The target is a phosphopantetheine-binding protein from Gammaproteobacteria, and the sequence shown may be only one domain of it: TRALGECRHEPSAEEPLEAHEQALAECLEAVLKRPVRRREASFFSLGGDSLLATRLLAGIRERFGVRLGMADFYRQPTLAGLARHLQAQTVEIEETQLEEGVL
The binder is a 90-residue minibinder, and its starting sequence, the first current lead, is: SNADDYEITVVDIDEEDEDEFPNGKPEDGDVLSVFLDVDLEEIEEIARIFVKNGFPFGSFETAEDAKEFAEELREEGYEARAVYIKIKKR

Structure prediction before any mutation:
């Protein structure tokens, strides 16, 4: 029997961006000077380099208040990677605030 | 891995004497860059990721340009390091 959740028709990667993904895409577009259309397109394939990556991460910190690690970005240098790290930081912050609120 | 076949040395150009790196453009293969919120060991790790994956380094043409970029970022409240990265195949 096939595992639950598997199917022959995989969803298109072109589904609309969520709000946080759109905000990250705007940060990427500001640096790259071109639209970012796909979650998995490499920052470097779109014309990025190490200098533009530095400006990108500075812009993300300014917009979201989150320090994304440079090494982590370079391991998956895509909109999807940025979104994953951003969401992980947001969940971690909410859990910390909830626990400290009990104290 | 192929990244381990390279000798990578990171020089902090804001804190080192100018004799530790070229005063003009970098030697072929070397990089003048600016990094945020990382120490020199972390920058070496990043450089190995670039070599391993074939990512393009952007490089400033002179140490002065790299230092000016780092200072601009510091004035905006970021922790920036201007570095010269020596990359040589063993």
């Amino acid at each position: 029997t096939r595992a639950l959740g598997e199917c022959r028709h995989e969803p298109s990667a072109e589904e609309p961006l969520e709000a946080h993904e759109q905000a990250l895409a705007e940060c990427l577009e500001a640096v790259l000077k071109r639209p970012v259309r796909r979650r998995e397109a490499s920052f470097f394939s779109l014309g990025g380099d190490s200098l533009l990556a530095t400006r990108l991460l500075a812009g993300i910190r300014e917009r979201f208040g989150v320090r994304l690690g440079m090494a982590d970005f370079y391991r998956q240098p895509t909109l999807a990677g940025l979104a994953r790290h951003l969401q992980a930081q947001t969940v971690e912050i909410e859990e910390t605030q909830l626990e400290e609120g009990v104290l | 891995s192929n990244a381990d076949d390279y000798e990578i040395t990171v020089v902090d150009i804001d804190e080192e004497d100018e004799d530790e790196f070229p005063n003009g453009k970098p030697e072929d293969g070397d990089v003048l860059s600016v990094f945020l919120d990382v120490d020199l060991e972390e920058i070496e790790e990043i450089a190995r990721i670039f070599v391993k994956n074939g990512f393009p380094f952007g490089s400033f043409e002179t140490a002065e340009d790299a230092k000016e970029f780092a200072e601009e970022l510091r004035e905006e409240g970021y922790e920036a390091r201007a570095v010269y990265i020596k990359i040589k195949k063993r």
Every structure and every change in binding described below was computed; none of it was measured at the bench.

The first design carried one substitution in the binder, S59→N, and its binding outlook was likely neutral. S59 sits in a binder loop, where it made only glancing contact with the target's L51. N59 had no steady contact with the target at all, although the binder's V38 now packed on the target's M70. Serine and asparagine are both small, uncharged polar residues, so little was probably at stake at this spot. The starting design remained the current lead.

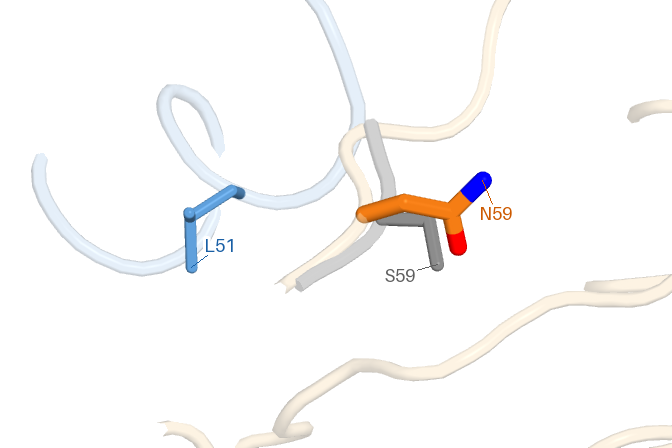
Close-up of S59→N, with the old side chain in gray, the new one in orange and the target's L51 in blue. Only one of the repeated predictions is pictured each time, with dashes for its possible hydrogen bonds; the text follows the consensus of the predictions, so the two can differ.

The next design combined E45→H in the binder's first helix with F57→Y in a loop. Together they were predicted to render the binder far less sticky toward the target. E45 had formed a salt bridge with the target's R75, while F57 only brushed D49 and S50. The model could not place the changed binder with any confidence, so its new contacts cannot be read. Histidine lacks glutamate's firm negative charge, and losing that partner for R75 may have hurt, but the pair was tested together and neither substitution can be blamed alone. The current lead did not change.

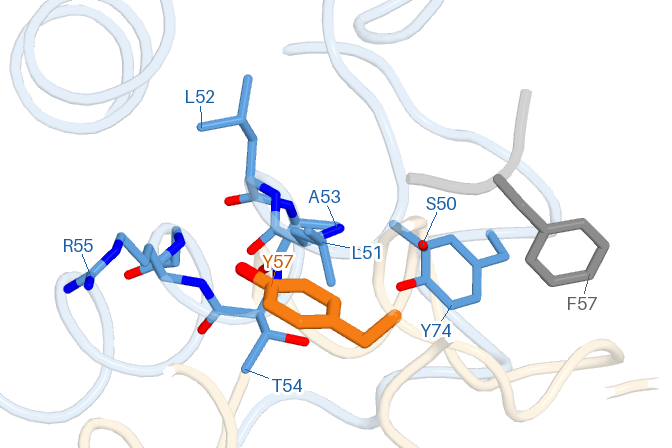
Close-up of F57→Y, laid onto the earlier design's pose, with target residues including S50, L51, T54 and Y74.

Two loop substitutions came next, F55→Y and F60→L, and this form of the binder was predicted to grip the target more tightly. F55 had packed against the target's F44 and P77, and Y55 did the same. F60 had packed on L51, and so did L60. The list of neighbors was therefore unchanged, and the contacts do not explain the gain. All that can be said is that both new side chains kept enough greasy surface to hold their places, and that the benefit belongs to the pair. Both substitutions were carried forward in the new current lead.

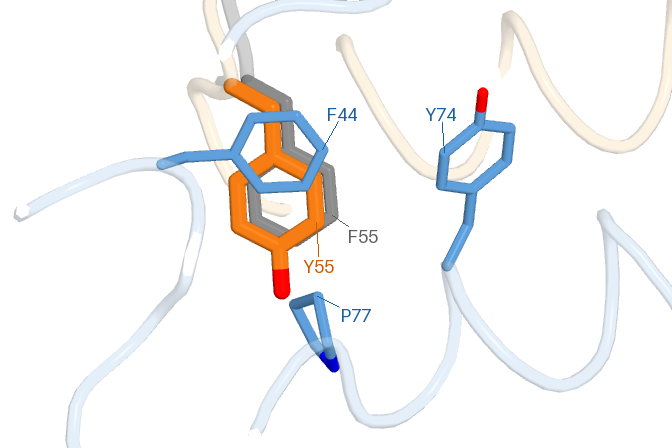
Close-up of F55→Y, with the target's F44, Y74 and P77.

With S33→Y and F50→L in place, binding was predicted to fall. S33, on the binder's second strand, had only grazed the target's S50 and L51. Y33 did far more: it packed on both, hydrogen-bonded to the backbone of S50 and formed another hydrogen bond with T54. On the first helix, F50 had packed on F44, S50 and Y74, whereas the smaller L50 kept only Y74. The lost packing at position 50 may have outweighed the new contacts at position 33, but the two changes were not separated. A longer list of contacts, evidently, need not mean a better prediction. The current lead stayed as it was.

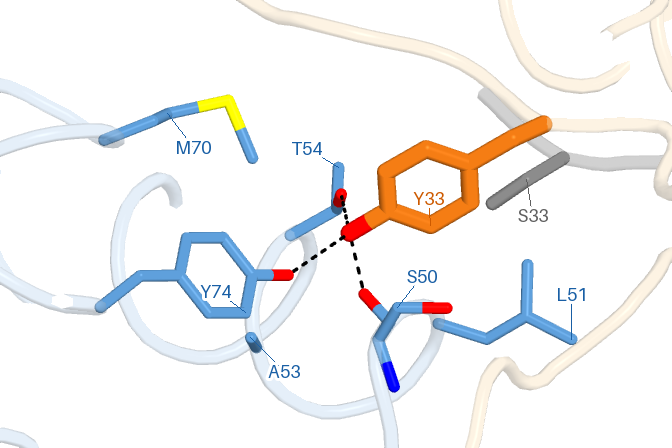
Close-up of S33→Y, with target residues including S50, L51 and T54.

The following design paired L36→F on the second strand with F50→W on the first helix, and recognition of the target was expected to continue essentially unaltered. L36 had packed on the target's T54 and A58; F36 kept both and added L57. W50 held on to S50 and Y74 but gave up F44. Nearby, the binder's Y55 picked up packing against Y74 and a hydrogen bond to its backbone. Large aromatic side chains seemed to be accommodated here without any net advantage, though opposing effects of the two substitutions could be hidden in the total. Neither was kept.

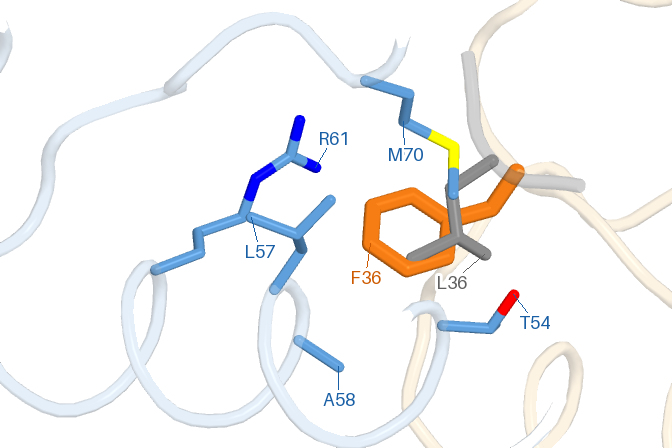
Close-up of L36→F, with the target's T54, L57, A58, R61 and M70.

I46→D, in the binder's first helix, had a strongly negative predicted outlook. I46 had packed on the target's A71 and Y74, a largely nonpolar pairing. With D46 the model no longer settled on a trustworthy arrangement, so there are no new contacts to interpret. The likely reason is simple: aspartate is charged and prefers water, and burying it against a greasy surface is costly. The current lead kept its isoleucine.

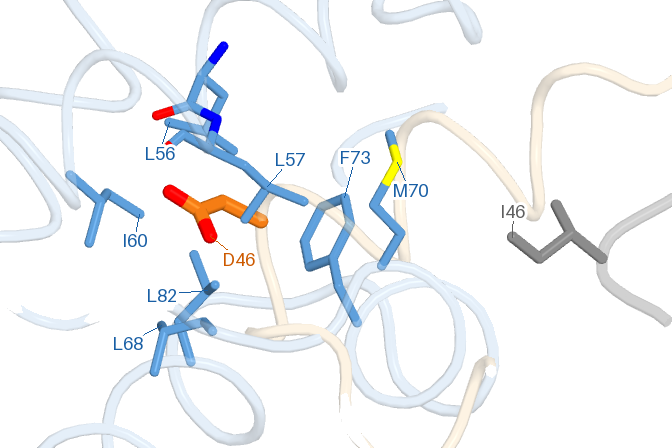
Close-up of I46→D, laid onto the earlier design's pose, with target residues including L57, M70 and F73.

Attention moved back to the loop with F57→L, a substitution predicted to leave the binder no more and no less sticky toward the target. F57 had only skimmed the target's D49 and S50, and L57 retained just a light touch on S50. Exchanging one hydrophobic side chain for another where so little contact exists probably gave the interface little to lose. The current lead was retained, phenylalanine included.

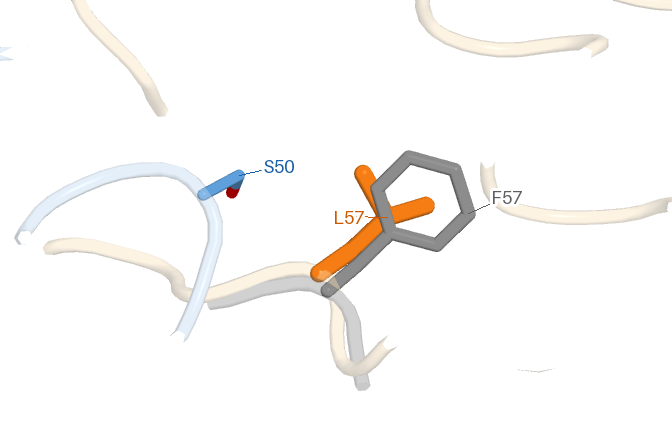
Close-up of F57→L, with the target's S50.

The F69→L form of the binder was predicted to grip the target less tightly. F69 lies on the binder's second helix, and in the current lead it packed on the target's L51, T54 and R55. L69 lost T54 and was left with only weak contact to L51 and R55. Leucine is still hydrophobic, so the loss probably reflects the smaller side chain, which lacks the broad aromatic ring that had covered this patch. Phenylalanine stayed.

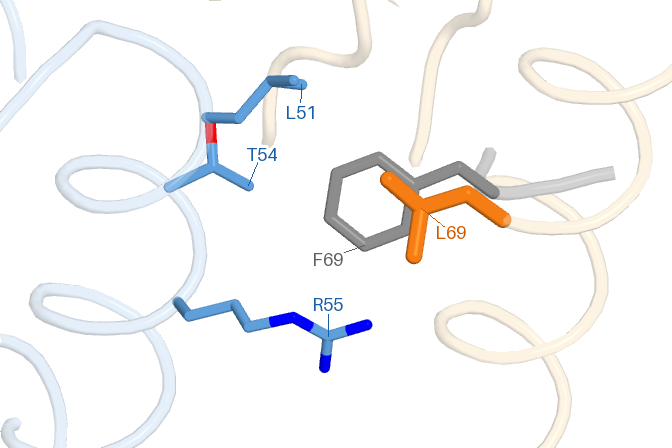
Close-up of F69→L, with the target's L51, T54 and R55.

Also on the second helix, E72→Q and L73→V were made together, and binding was predicted to fall. Residue 72 had no steady contact with the target before or after. L73 had lightly touched the target's T54, and the shorter V73 no longer reached it. That small loss may have contributed, but it looks modest beside the outcome, and since the pair was not split, the removal of E72's charge cannot be excluded either. Neither substitution went forward.

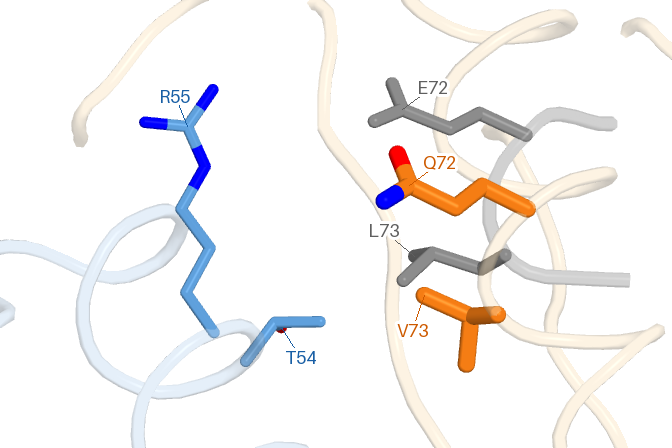
Close-up of L73→V and E72→Q, with the target's T54 and R55.

Position 50 on the first helix was then changed by itself, F50→M, and this substitution had a likely positive predicted outlook. F50 had packed on the target's F44, S50 and Y74; M50 kept S50 and Y74 but released F44. Fewer contacts came with a better prediction, so the contact list does not account for the gain. Methionine's flexible, unbranched side chain may simply have fitted better than a rigid ring. M50 joined the current lead.

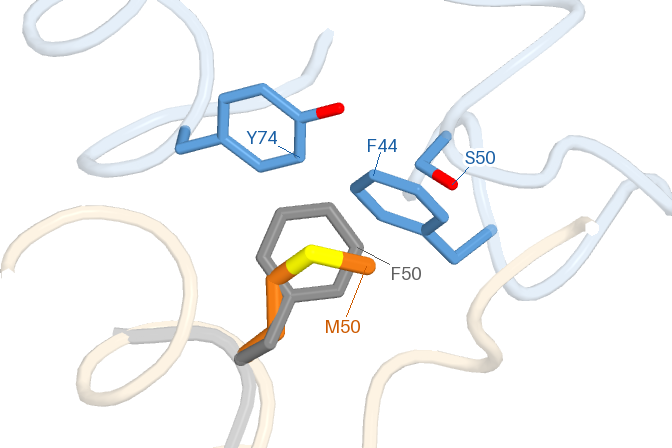
Close-up of F50→M, with the target's F44, S50 and Y74.

S33→D, on the second strand, was predicted to make the binder stickier toward the target. S33 had made only slight contact with the target's S50 and L51. D33 formed a hydrogen bond with S50 and packed on L51, while the neighboring loop residue P56 now packed on D49. Aspartate is compact and strongly polar, which probably suits a polar partner such as S50. This serine belongs to the conserved motif where carrier domains of this family bear their phosphopantetheine arm. D33 was adopted into the current lead.

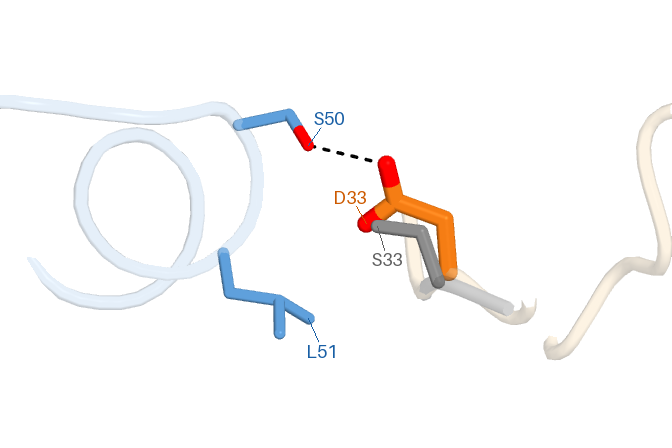
Close-up of S33→D, with the target's S50 and L51.

Position 57 changed again, this time as F57→R, and the arginine form of the binder was predicted to grip the target less tightly. The contacts hardly differed: F57 had brushed the target's D49 and S50, and so did R57. Arginine's positive charge might have been expected to favor the acidic D49, yet no firm interaction appeared. The contacts leave the drop unexplained, though a large charged side chain may simply sit less comfortably here than a hydrophobic one. The current lead kept F57.

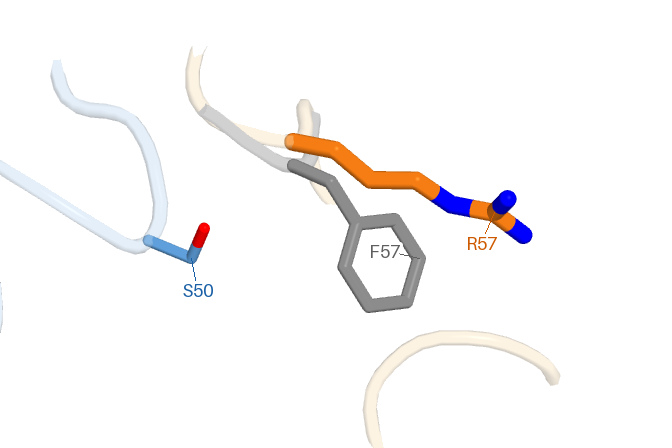
Close-up of F57→R, with the target's S50.

Should V11→I on the first strand and D65→E on the second helix be made together, recognition of the target was predicted to continue unaltered. Neither position had a steady contact with the target, before or after. Both substitutions were also conservative, one between branched hydrophobic residues and the other between acids, which fits the flat result. The current lead was unchanged.

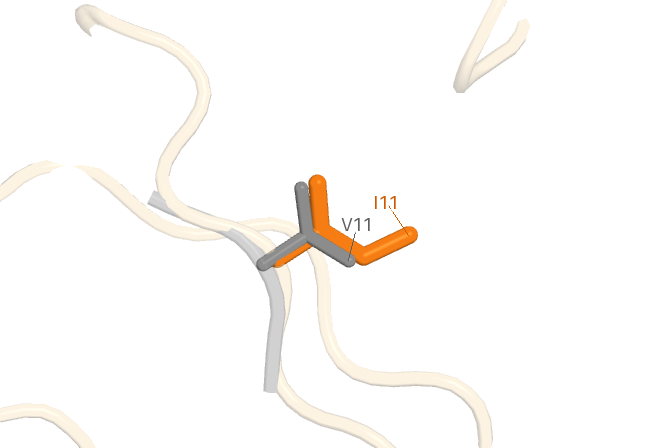
Close-up of V11→I, where no target residue lies close enough to be drawn.

With E76→D in the second helix, binding was predicted to stay level. Neither E76 nor D76 made a steady contact with the target. The substitution shortened the side chain but preserved its negative charge, so the interface probably felt little difference. E76 remained in the current lead.

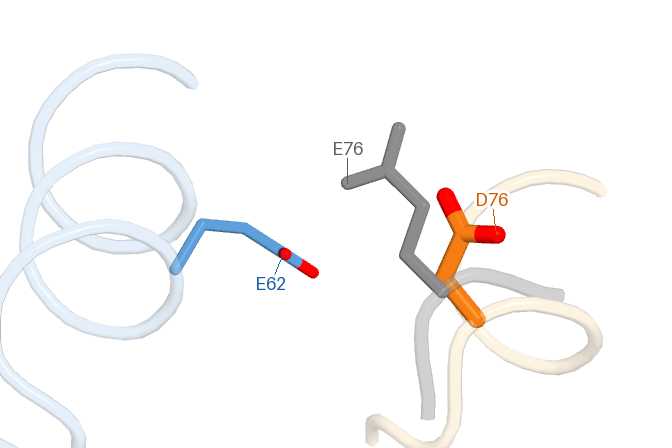
Close-up of E76→D, with the target's E62.

V51→L, in the first helix, had a likely neutral predicted outlook. Although it sits right beside M50, residue 51 had no steady contact with the target in either form. Valine and leucine are both hydrophobic, and the modest increase in size was apparently tolerated. V51 was kept.

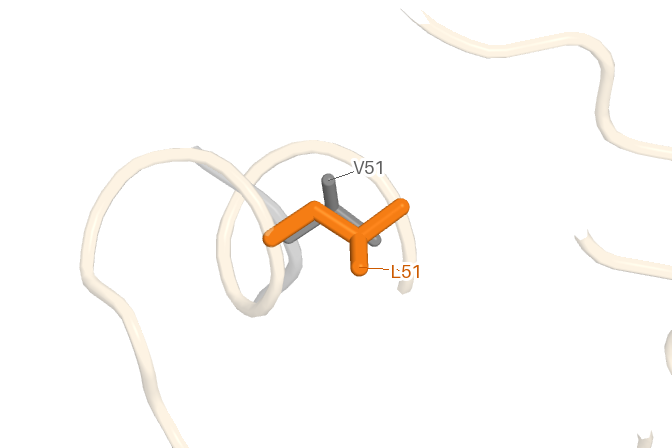
Close-up of V51→L, where no target residue lies close enough to be drawn.

V11→I was then tested without D65→E, and it was predicted to render the binder neither more nor less sticky toward the target. Residue 11 again had no steady contact with the target, and a slightly larger hydrophobic side chain seemed to make no difference there. The paired result therefore had not hidden a sizable effect of V11→I. The current lead retained valine.

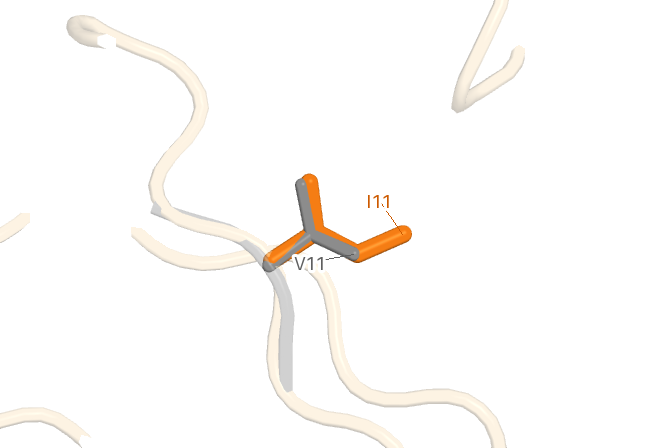
Close-up of V11→I on its own, where no target residue lies close enough to be drawn.

The E41→D form of the binder was predicted to grip the target just as tightly. Position 41, in the first helix, made no steady contact with the target as either glutamate or aspartate. The charge was conserved and only the length changed, so a level result is unsurprising. E41 stayed in place.

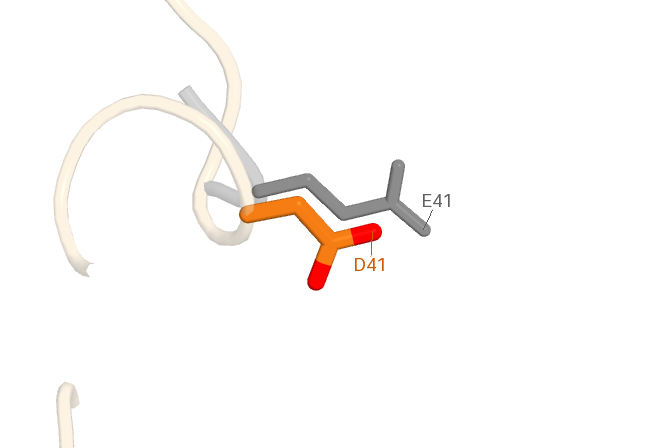
Close-up of E41→D, where no target residue is close enough to be drawn.

Should Y55→F be made, returning this loop position to its original residue, recognition of the target was predicted to continue unaltered. Y55 packed on the target's F44 and P77; F55 kept both and added Y74. The aromatic ring, common to both residues, probably does most of the work here, with the tyrosine's hydroxyl adding little. This also hints that F60→L mattered more in the earlier paired gain, although the surrounding binder had changed by then. The current lead kept Y55.

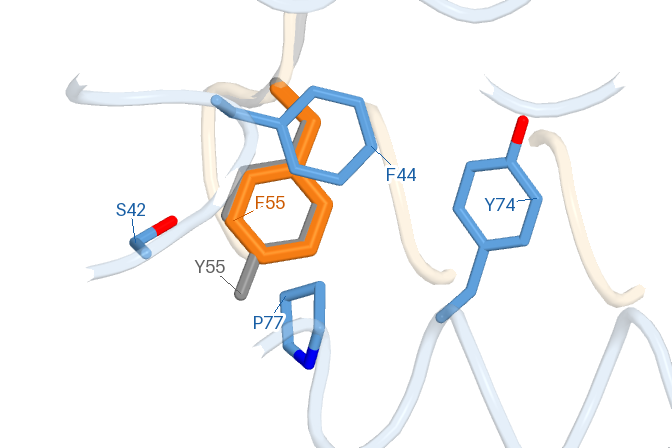
Close-up of Y55→F, with the target's S42, F44, Y74 and P77.

With V34→S on the second strand, binding was predicted to fall. V34 had a hydrogen bond from its backbone to the target's T54, and S34 preserved it. The visible losses were next door, where P56 gave up its packing on D49 and its backbone hydrogen bond with S50. Serine is smaller and more polar than valine, so it may have supported the surrounding structure less well. V34 was retained.

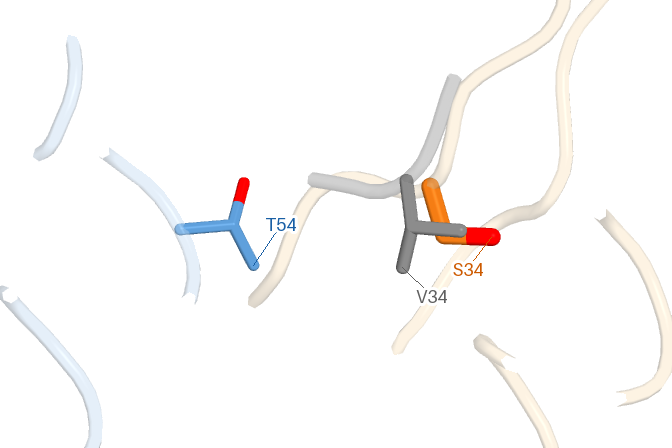
Close-up of V34→S, with the target's T54.

The best design overall was therefore the starting binder with S33→D, F50→M, F55→Y and F60→L, predicted to bind far better than the start, with a confidently modelled interface: SNADDYEITVVDIDEEDEDEFPNGKPEDGDVLDVFLDVDLEEIEEIARIMVKNGYPFGSLETAEDAKEFAEELREEGYEARAVYIKIKKR

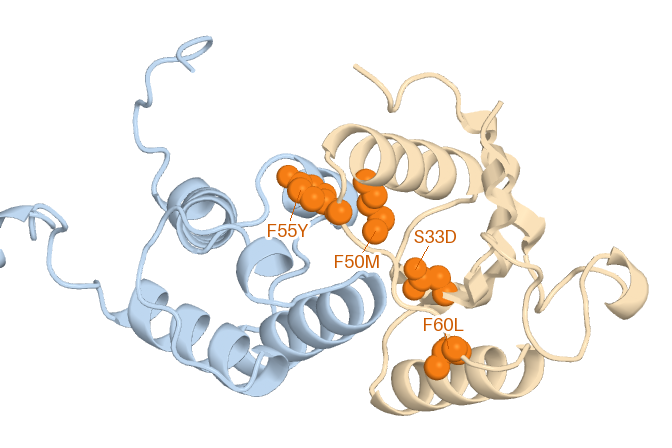
The whole final complex, with the target in pale blue, the binder in pale orange and the side chains that differ from the start shown as orange spheres.

Taken together, the predictions favor a binder that lays hydrophobic side chains across this target and places charge only where it has a partner. On the first helix, I46 should stay hydrophobic against M70, A71 and Y74, since aspartate there was strongly disfavored. Position 50 favors methionine over S50 and Y74; leucine and tryptophan showed no gain, but each was tested alongside another change. On the second helix, F69 needs its full aromatic size over L51, T54 and R55.

In the loop, position 55 wants an aromatic ring against F44 and P77, and tyrosine or phenylalanine serves about equally. L60 packs well on L51, though its benefit was never isolated. Position 57 tolerates leucine but not arginine. On the second strand, a compact acid at position 33 suits S50, while V34 is best left hydrophobic even though its direct hydrogen bond to T54 comes from the backbone.

Acidic side chains also face the target's arginines: D37 pairs with R61 and R67, and E45 with R75. D37 was never varied, and E45 was changed only alongside F57, so keeping both is sensible rather than proven. The main things to avoid are charge buried in the greasy patch around A71 and Y74, shrinking F69, and judging a substitution by its number of contacts alone. Conservative changes at positions that do not touch the target, such as 11, 41, 51 and 76, are predicted to matter little.